Tuning a minibinder against cytoplasmic tRNA 2-thiolation protein 1

The starting design is a 92-residue, four-helix minibinder set against a largely helical surface of cytoplasmic tRNA 2-thiolation protein 1 from Sauria. The structures and binding outcomes alike are computational predictions, not experimental measurements.

Target: MPAPVLCSSCGVQRAALRRPKTGQALCRECFVAAFEAEVHNTIVAARLFQPGETVAIGASGGKDSTVLAHVLRLLNERHDYGLHLLLLSVDEGIAGYRDDSLAAVRRNRGRLDLLLHIVTYQELYGWSMDRIAHHIGPKNNCTFCGVFRRQALDRGAALLGADKIATGHNADDVAETVLMNFLRGDVGRLRRCAEILTGSEGALPRCKPLKHAYEKEIVLYAYFQGLDYFSTECVYAPNAYRGHARTLLKDLEATRSSAVADLVHSGERLAVRGDIRMPTQGTCQRCSYLSSQPLCKACVLLEGLNRGLPRLAIGKPSRLQKALLNGEKPQDNLQGEEDSRQSSRHLRTIDF

Starting binder: MEYIDLIAEFMRKHMPGFDDEQDRELREQYEIFQEMLGDDDDDDDDDDDDDGHYNEEAYKHFFEYLYRAYGERFFRLLIRMLERVYEHYLNQ

Predicted complex (target, then binder):
Amino acid sequence: MPAPVLCSSCGVQRAALRRPKTGQALCRECFVAAFEAEVHNTIVAARLFQPGETVAIGASGGKDSTVLAHVLRLLNERHDYGLHLLLLSVDEGIAGYRDDSLAAVRRNRGRLDLLLHIVTYQELYGWSMDRIAHHIGPKNNCTFCGVFRRQALDRGAALLGADKIATGHNADDVAETVLMNFLRGDVGRLRRCAEILTGSEGALPRCKPLKHAYEKEIVLYAYFQGLDYFSTECVYAPNAYRGHARTLLKDLEATRSSAVADLVHSGERLAVRGDIRMPTQGTCQRCSYLSSQPLCKACVLLEGLNRGLPRLAIGKPSRLQKALLNGEKPQDNLQGEEDSRQSSRHLRTIDF
Amino acid sequence: MEYIDLIAEFMRKHMPGFDDEQDRELREQYEIFQEMLGDDDDDDDDDDDDDGHYNEEAYKHFFEYLYRAYGERFFRLLIRMLERVYEHYLNQ
């Protein structure tokens, strides 16, 4: 029988795994320590936090946000970052699904001894996602859900007086986004999507402390630390899944094992050399959310819902947006307009 | 220089057998891809990270073309292409 492989870090305990990122054979304890140290190094290298800041941690009950909350609390104490940490959850009003995910968040709130605030679509918009889906049908759920979820998180964090939002975006998530923006040729998004800290004037900064953490290692970390999380997919995203991008990344890793890290690293080169974004930032006339347009997308979509004409709000610029900005009355019917246009949005299930 | 010009230039340097016919086909398929994407751009996405709204059908169509035309060879060069794109735009 071959000799047991010893942990390459401590040299004493048997290896429990080989890290996907490095190929090192590590024991459980050395892996946990390395994972935490690398998150710390990411935070320090990017200067993500300053003492006294209030940080809202996006808490979905999923694996990434659960690991994020645990590690940030641990590192805040260990390294004396001086942060005031809060958990912030968005309740879309999806019966059954959201109850289970929120239950996981509440259990983690208790374990971490952190304040939890829950913001609901109902409170912010007067609509639940179940009700929205009933009115618009299955083709456009991703558009409404994604836009409202992003803004709800911003508005919730602002209400709490947070200085910054931390989300559980991992290395695989960033790599997928970089890849997709590369293929579409969107240089502006390509510059932004790999940034560890995003945001602009008038909006709260968002940061990604797990940006260099592989999804496989987040799963292992959660397992080794006995973290409790909820893993069921949202019912409104059955066909809007990141499977194609994930499959491509898997194929790339079969030919180049460092593919995820290399995609993320390429984006960092751009971020380190500075932000060359030039667009004028403004605020939405109705909600004050950051927008380059007089009305943000969330307000346009909401107006369509409230008028019973949600299809008029879809498109860029939508018919409703044009009518509202020009002071024209929107047409009440959409004769001849195709619903699908041979495209569908892929709702990204983000563990924030 | 347009984005597709940069990609085609890289392909001509590094993809064996990439000729004028393949250049033309790549550009045609890229235009089809752009047309399929056209309504899904969010002009309000001002400096926020892009968290996962993308047109699955457009990407599937373009992936199928790339895989059919070049197999795994295109994807093996992908990281190098990305690095060249970043370097190009950093020098502007």

Residues cited with numbers above 100 are the target's, and the rest are the binder's. Binder helices 1 and 4 meet around F182, helices 2 and 3 face M180, L183 and R184, and an aspartate-rich loop lies among target arginines.

Problem 1. In helix 2, Y30 hydrogen-bonds to the R184 backbone. Loop residue Y54 touches M180 and bonds to the Y241 and H346 backbones. What does Y30→W + Y54→W do?

Solution. The variant ranks higher and becomes the working design. W30 lies against R184 and G185, while W54 covers T177 and M180 and hydrogen-bonds to E176. Broader rings may bury more surface, though this step cannot separate the mutations.

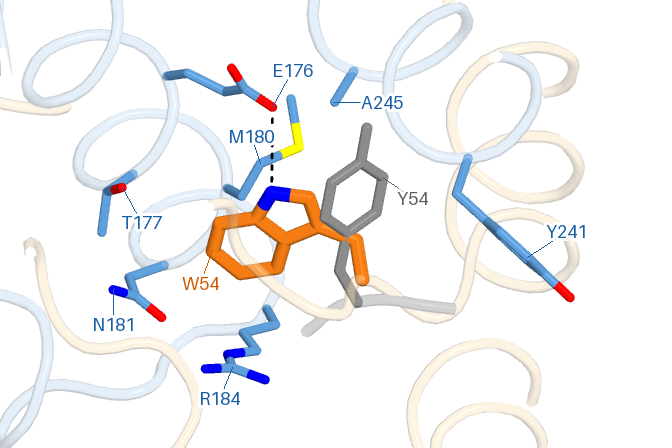
Y54→W, with the old side chain gray, the new one orange, and target residues including E176, T177 and M180 blue. Here and below, any dashes link polar atoms that lie close in one sampled model; a bond that most other predictions lack is treated as absent in the text.

Problem 2. Q34 bonds to the R184 backbone. In helix 4, Y86 bonds to the L190 backbone and nestles among S266, G267 and L270, Y89 meets V187, and L90 meets R191, L270 and A271. How does Q34→E + Y86→S + Y89→L + L90→I fare?

Solution. Predicted binding is much weaker. The binder shifts, E34 disengages, and S86 keeps only L270. Losing the Y86 ring is one plausible cause.

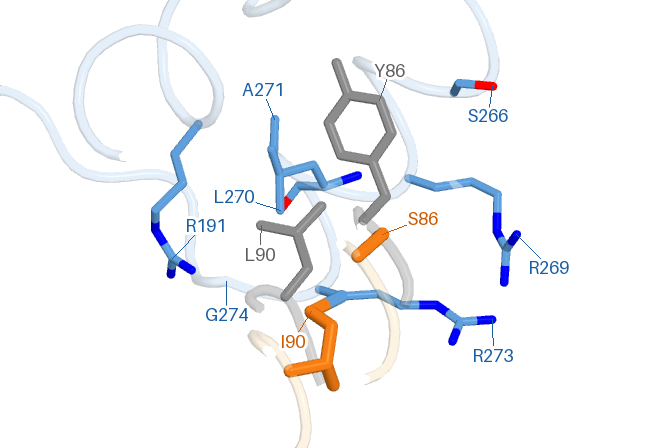
Y86→S + L90→I near target S266, L270 and R273.

Problem 3. W30 rests on R184 and G185, while loop residue D48 grazes the area around R192 and C193. What follows from W30→I + D48→M?

Solution. It ranks far lower. M48 reaches T177 and C193, but I30 has no lasting contact. The cost may come from removing the ring at 30, placing a nonpolar side chain among basic residues at 48, or both.

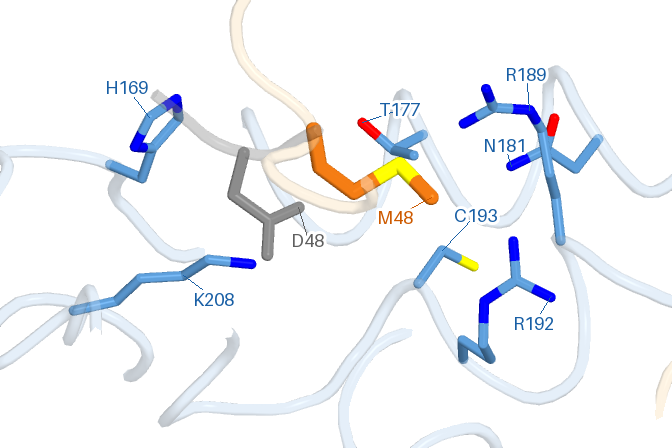
D48→M near target T177, R192 and C193.

Problem 4. W30 touches R184 and G185, and D39, also in helix 2, has no stable partner. How does W30→Y + D39→E compare?

Solution. The pair is predicted to be tolerated, and the working design stands. Y30 regains its bond to R184, and E39 stays free. Either ring seems adequate, suggesting that W54 matters more in step 1.

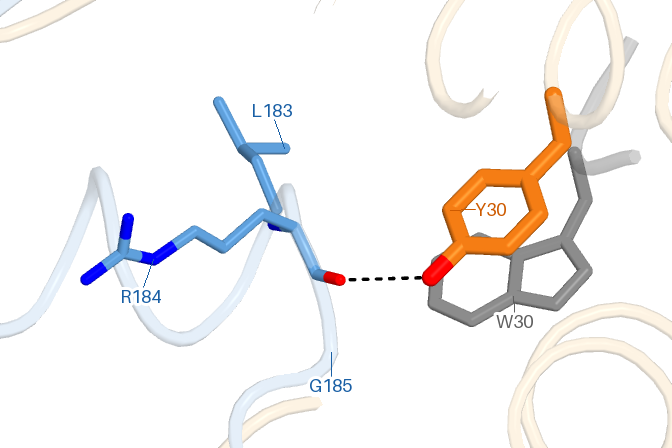
W30→Y beside target L183, R184 and G185.

Problem 5. I7 in helix 1 touches F182, D39 is free, D41 brushes K316, and Y86 sits between L190 and L270. What comes of I7→N + D39→E + D41→W + Y86→P?

Solution. The variant greatly underperforms in silico. W41 finds R184, but the binder moves, N7 leaves F182, and P86 meets only R269. Proline probably distorts helix 4, and asparagine is a poor match for a phenyl ring.

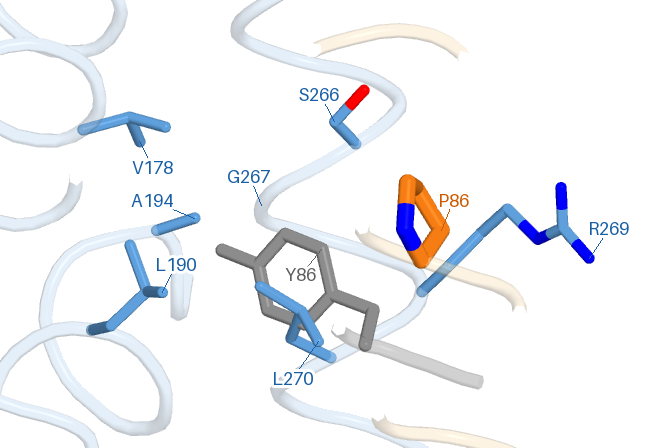
Y86→P near target L190, R269 and L270.

Problem 6. In helix 4, L82 contacts V178, F182, L190 and S266, and E87 skims L270. What is the effect of L82→M + E87→R?

Solution. The ranking hardly moves, and neither is kept. M82 touches F182 and L263, while R87 has no partner. Another hydrophobic side chain apparently serves at 82.

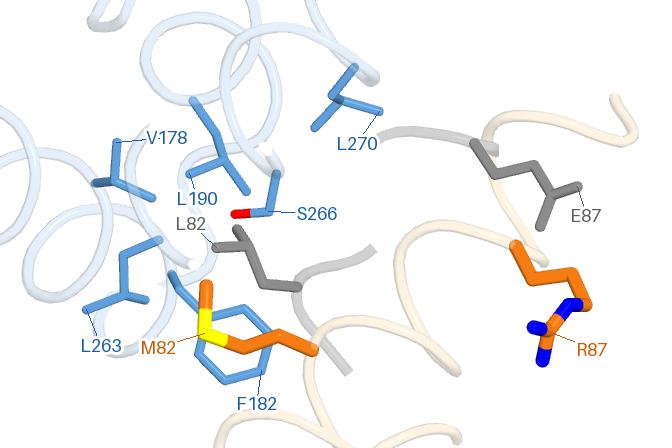
L82→M + E87→R near target F182, L263 and L270.

Problem 7. W54 engages E176, T177 and M180, while L66 in helix 3 just reaches L183. Where does W54→Y + L66→K rank?

Solution. It ranks much lower. The binder repositions, and Y54 meets M180, R184 and Y241 without bonding to E176. That loss may matter, as may placing a charge near nonpolar L183.

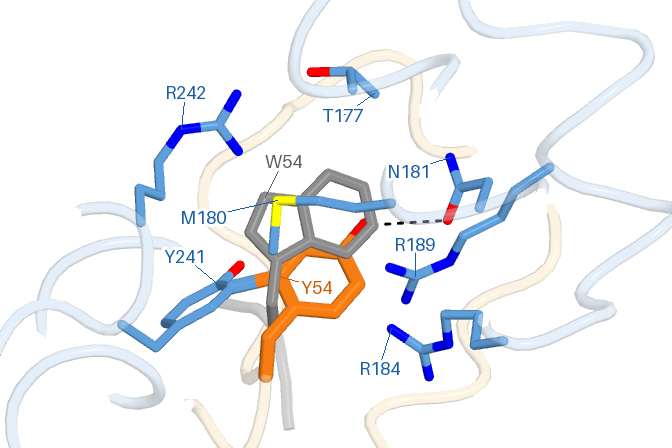
W54→Y near target M180, R184 and Y241.

Problem 8. Y59 in helix 3 bonds to the M180 backbone and touches L183 and R184. L78 in helix 4 contacts L179, F182 and L252. What happens with Y59→I + L78→Q?

Solution. The pair is predicted to be severely damaging. In a shifted pose, I59 loses hold and Q78 only grazes F182. A shorter residue and a polar one likely leave this hydrophobic patch poorly covered.

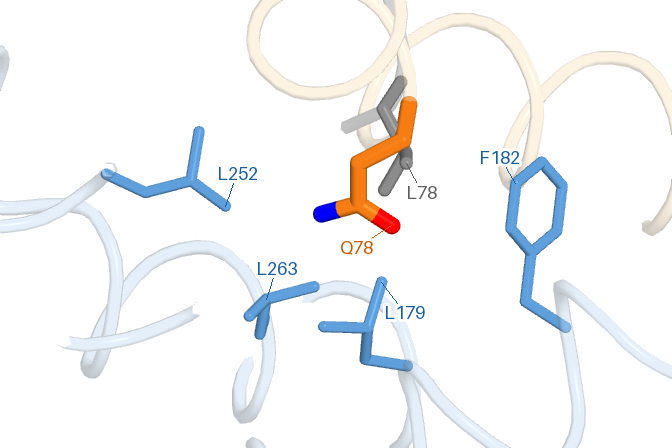
L78→Q near target L179, F182 and L252.

Problem 9. F33 in helix 2 leans on R184, D48 and L66 make glancing contacts, and Y86 sits against L190. How does F33→W + D48→A + L66→M + Y86→Q perform?

Solution. It is predicted to bind far worse. The binder shifts, with W33 touching L183 and R184, and Q86 trading L190 for hydrogen bonds to S266 and R269. Polar bonds may not replace a ring's packing, although the other mutations could contribute.

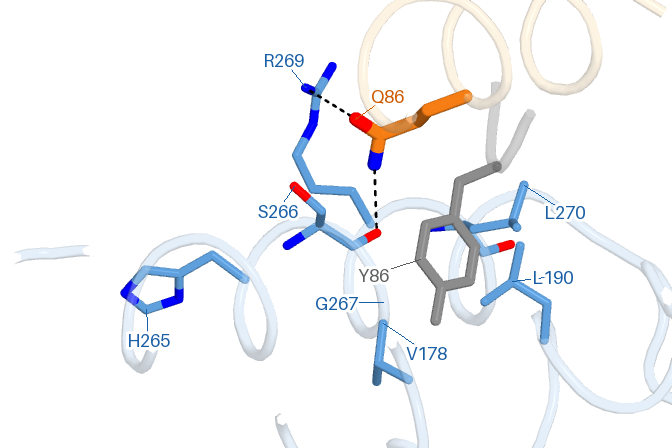
Y86→Q near target L190, S266 and R269.

Problem 10. Loop residue H53 touches C142 and G146. In helix 3, K60 meets H244 and F63 meets L248, while R76 in helix 4 meets T255. What does H53→Y + K60→R + F63→I + R76→F do?

Solution. It outperforms the working design in silico and replaces it. Y53 contacts C142 and T143, I63 spans L183, H244 and L248, and R60 and F76 retain the old partners. Better nonpolar fit is plausible, but no mutation can be credited alone.

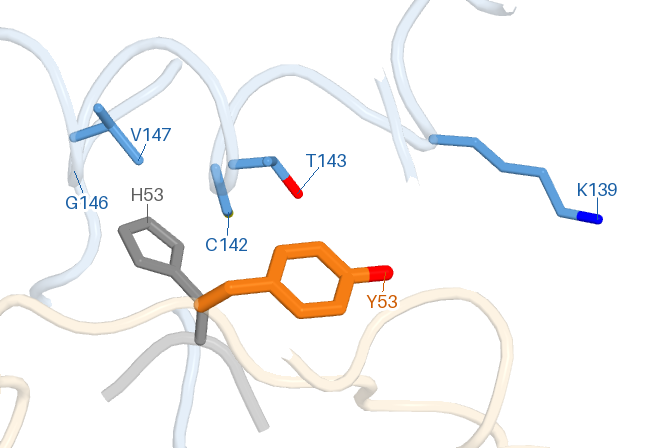
H53→Y near target C142, T143 and G146.

Problem 11. With Y53 on C142 and T143, and I63 among L183, H244 and L248, how does Y53→N + I63→F fare?

Solution. Predicted binding is weaker. N53 turns to R345, F63 exchanges L248 for Y241, and binder Y67 loses its bond to D251. Either a small polar residue at 53 or extra bulk at 63 could be responsible.

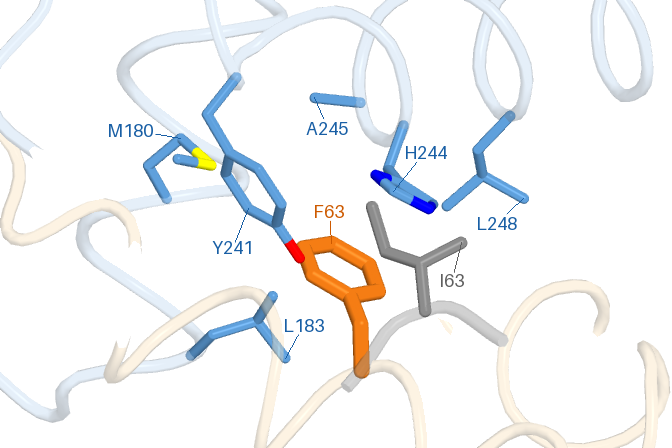
I63→F near target L183, Y241, H244 and L248.

Problem 12. Loop residue D43 touches K316, and L82 contacts F182, L190 and S266. What follows from D43→G + L82→I?

Solution. Predicted binding is essentially unchanged, so the working design stays. G43 makes only faint contacts, and I82 retains just F182, which may be the partner that counts.

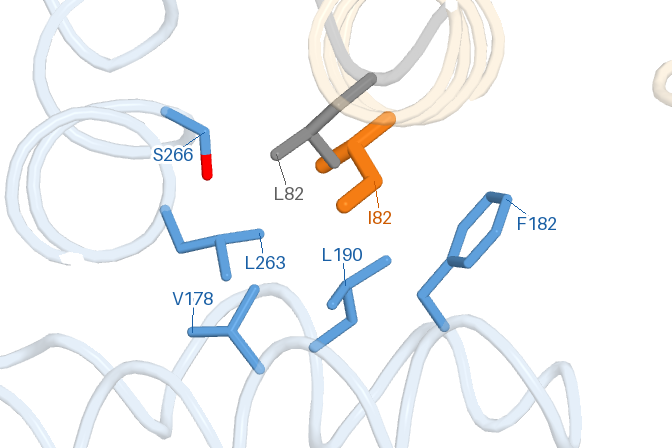
L82→I near target F182, L190 and S266.

Problem 13. In the loop, D41 brushes K316, D45 skims R189 and R192, and Y53 touches C142 and T143. R60 rests on H244. How does D41→L + D45→E + Y53→L + R60→H compare?

Solution. It ranks about level and is not adopted. L53 keeps T143, H60 hydrogen-bonds to H244, and L41 and E45 remain peripheral. Position 53 apparently needs no ring.

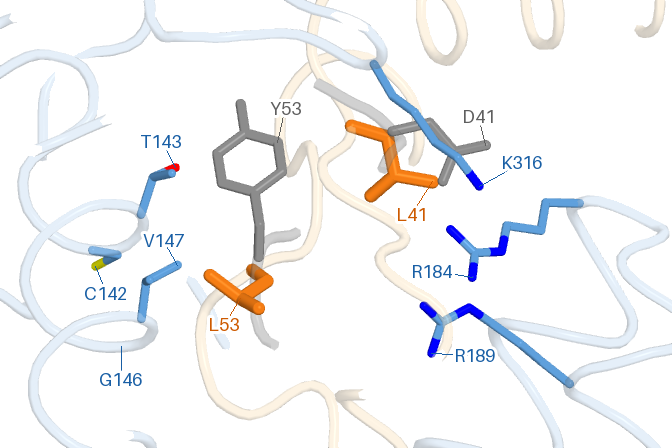
Y53→L + D41→L near target C142, T143 and K316.

Problem 14. F33 covers L183 and R184, and loop residue D42 bonds through its backbone to R189. What is the effect of F33→A + D42→R?

Solution. Much weaker binding is predicted. A33 falls out of contact. R42 bonds to N181 and K316 but sits near R184 and R189, and D48 loses a salt bridge to R192. Lost packing and charge repulsion are both likely costs.

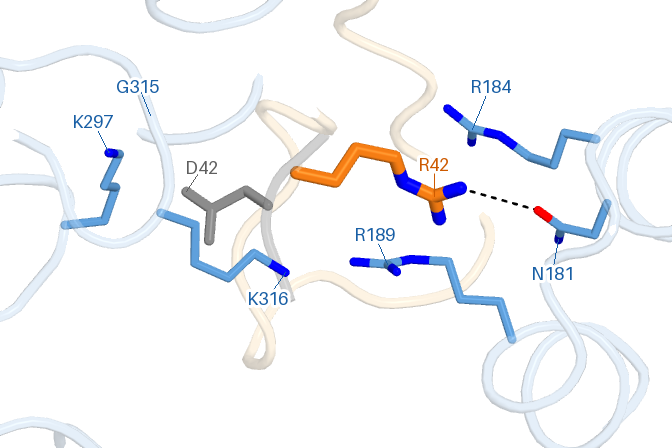
D42→R near target N181, R184 and R189.

Problem 15. In the loop, D48 pairs with R192, and G52 has no regular partner. What does D48→S + G52→F do?

Solution. The mutations are predicted to be tolerated but are not kept. S48 bonds to the C193 backbone, perhaps offsetting the lost salt bridge, while F52 finds no hold.

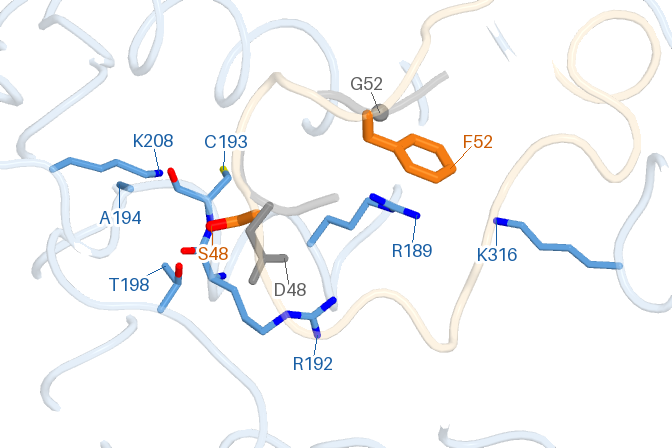
D48→S + G52→F near target R192 and C193.

The best design overall combines steps 1 and 10, carrying Y30→W + H53→Y + Y54→W + K60→R + F63→I + R76→F. It ranks higher than the start, and its interface is modeled with confidence.

Final binder: MEYIDLIAEFMRKHMPGFDDEQDRELREQWEIFQEMLGDDDDDDDDDDDDDGYWNEEAYRHFIEYLYRAYGERFFFLLIRMLERVYEHYLNQ

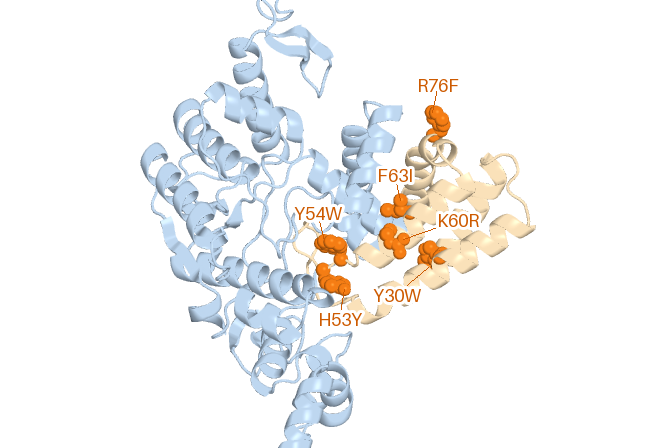
The final complex, with the target pale blue, the binder pale orange and mutated side chains as orange spheres.

The predictions favor hydrophobic cover for the target's L179, M180, F182 and L183, supplied by binder Y3, I7, F33, Y59, L78 and L82, with methionine or isoleucine also acceptable at 82. They favor tryptophan at 54, an aromatic ring at 30, tyrosine at 86 between L190 and L270, and possibly isoleucine at 63 with tyrosine or leucine at 53. The acidic loop complements target R150, R192 and K208, though it accepts some substitutions.

Because the mutations come in groups, these preferences are inferences. The models argue against shrinking the rings at 33, 59 or 86, putting proline in helix 4, making 7, 66 or 78 polar, and adding positive charge beside target R184 and R189.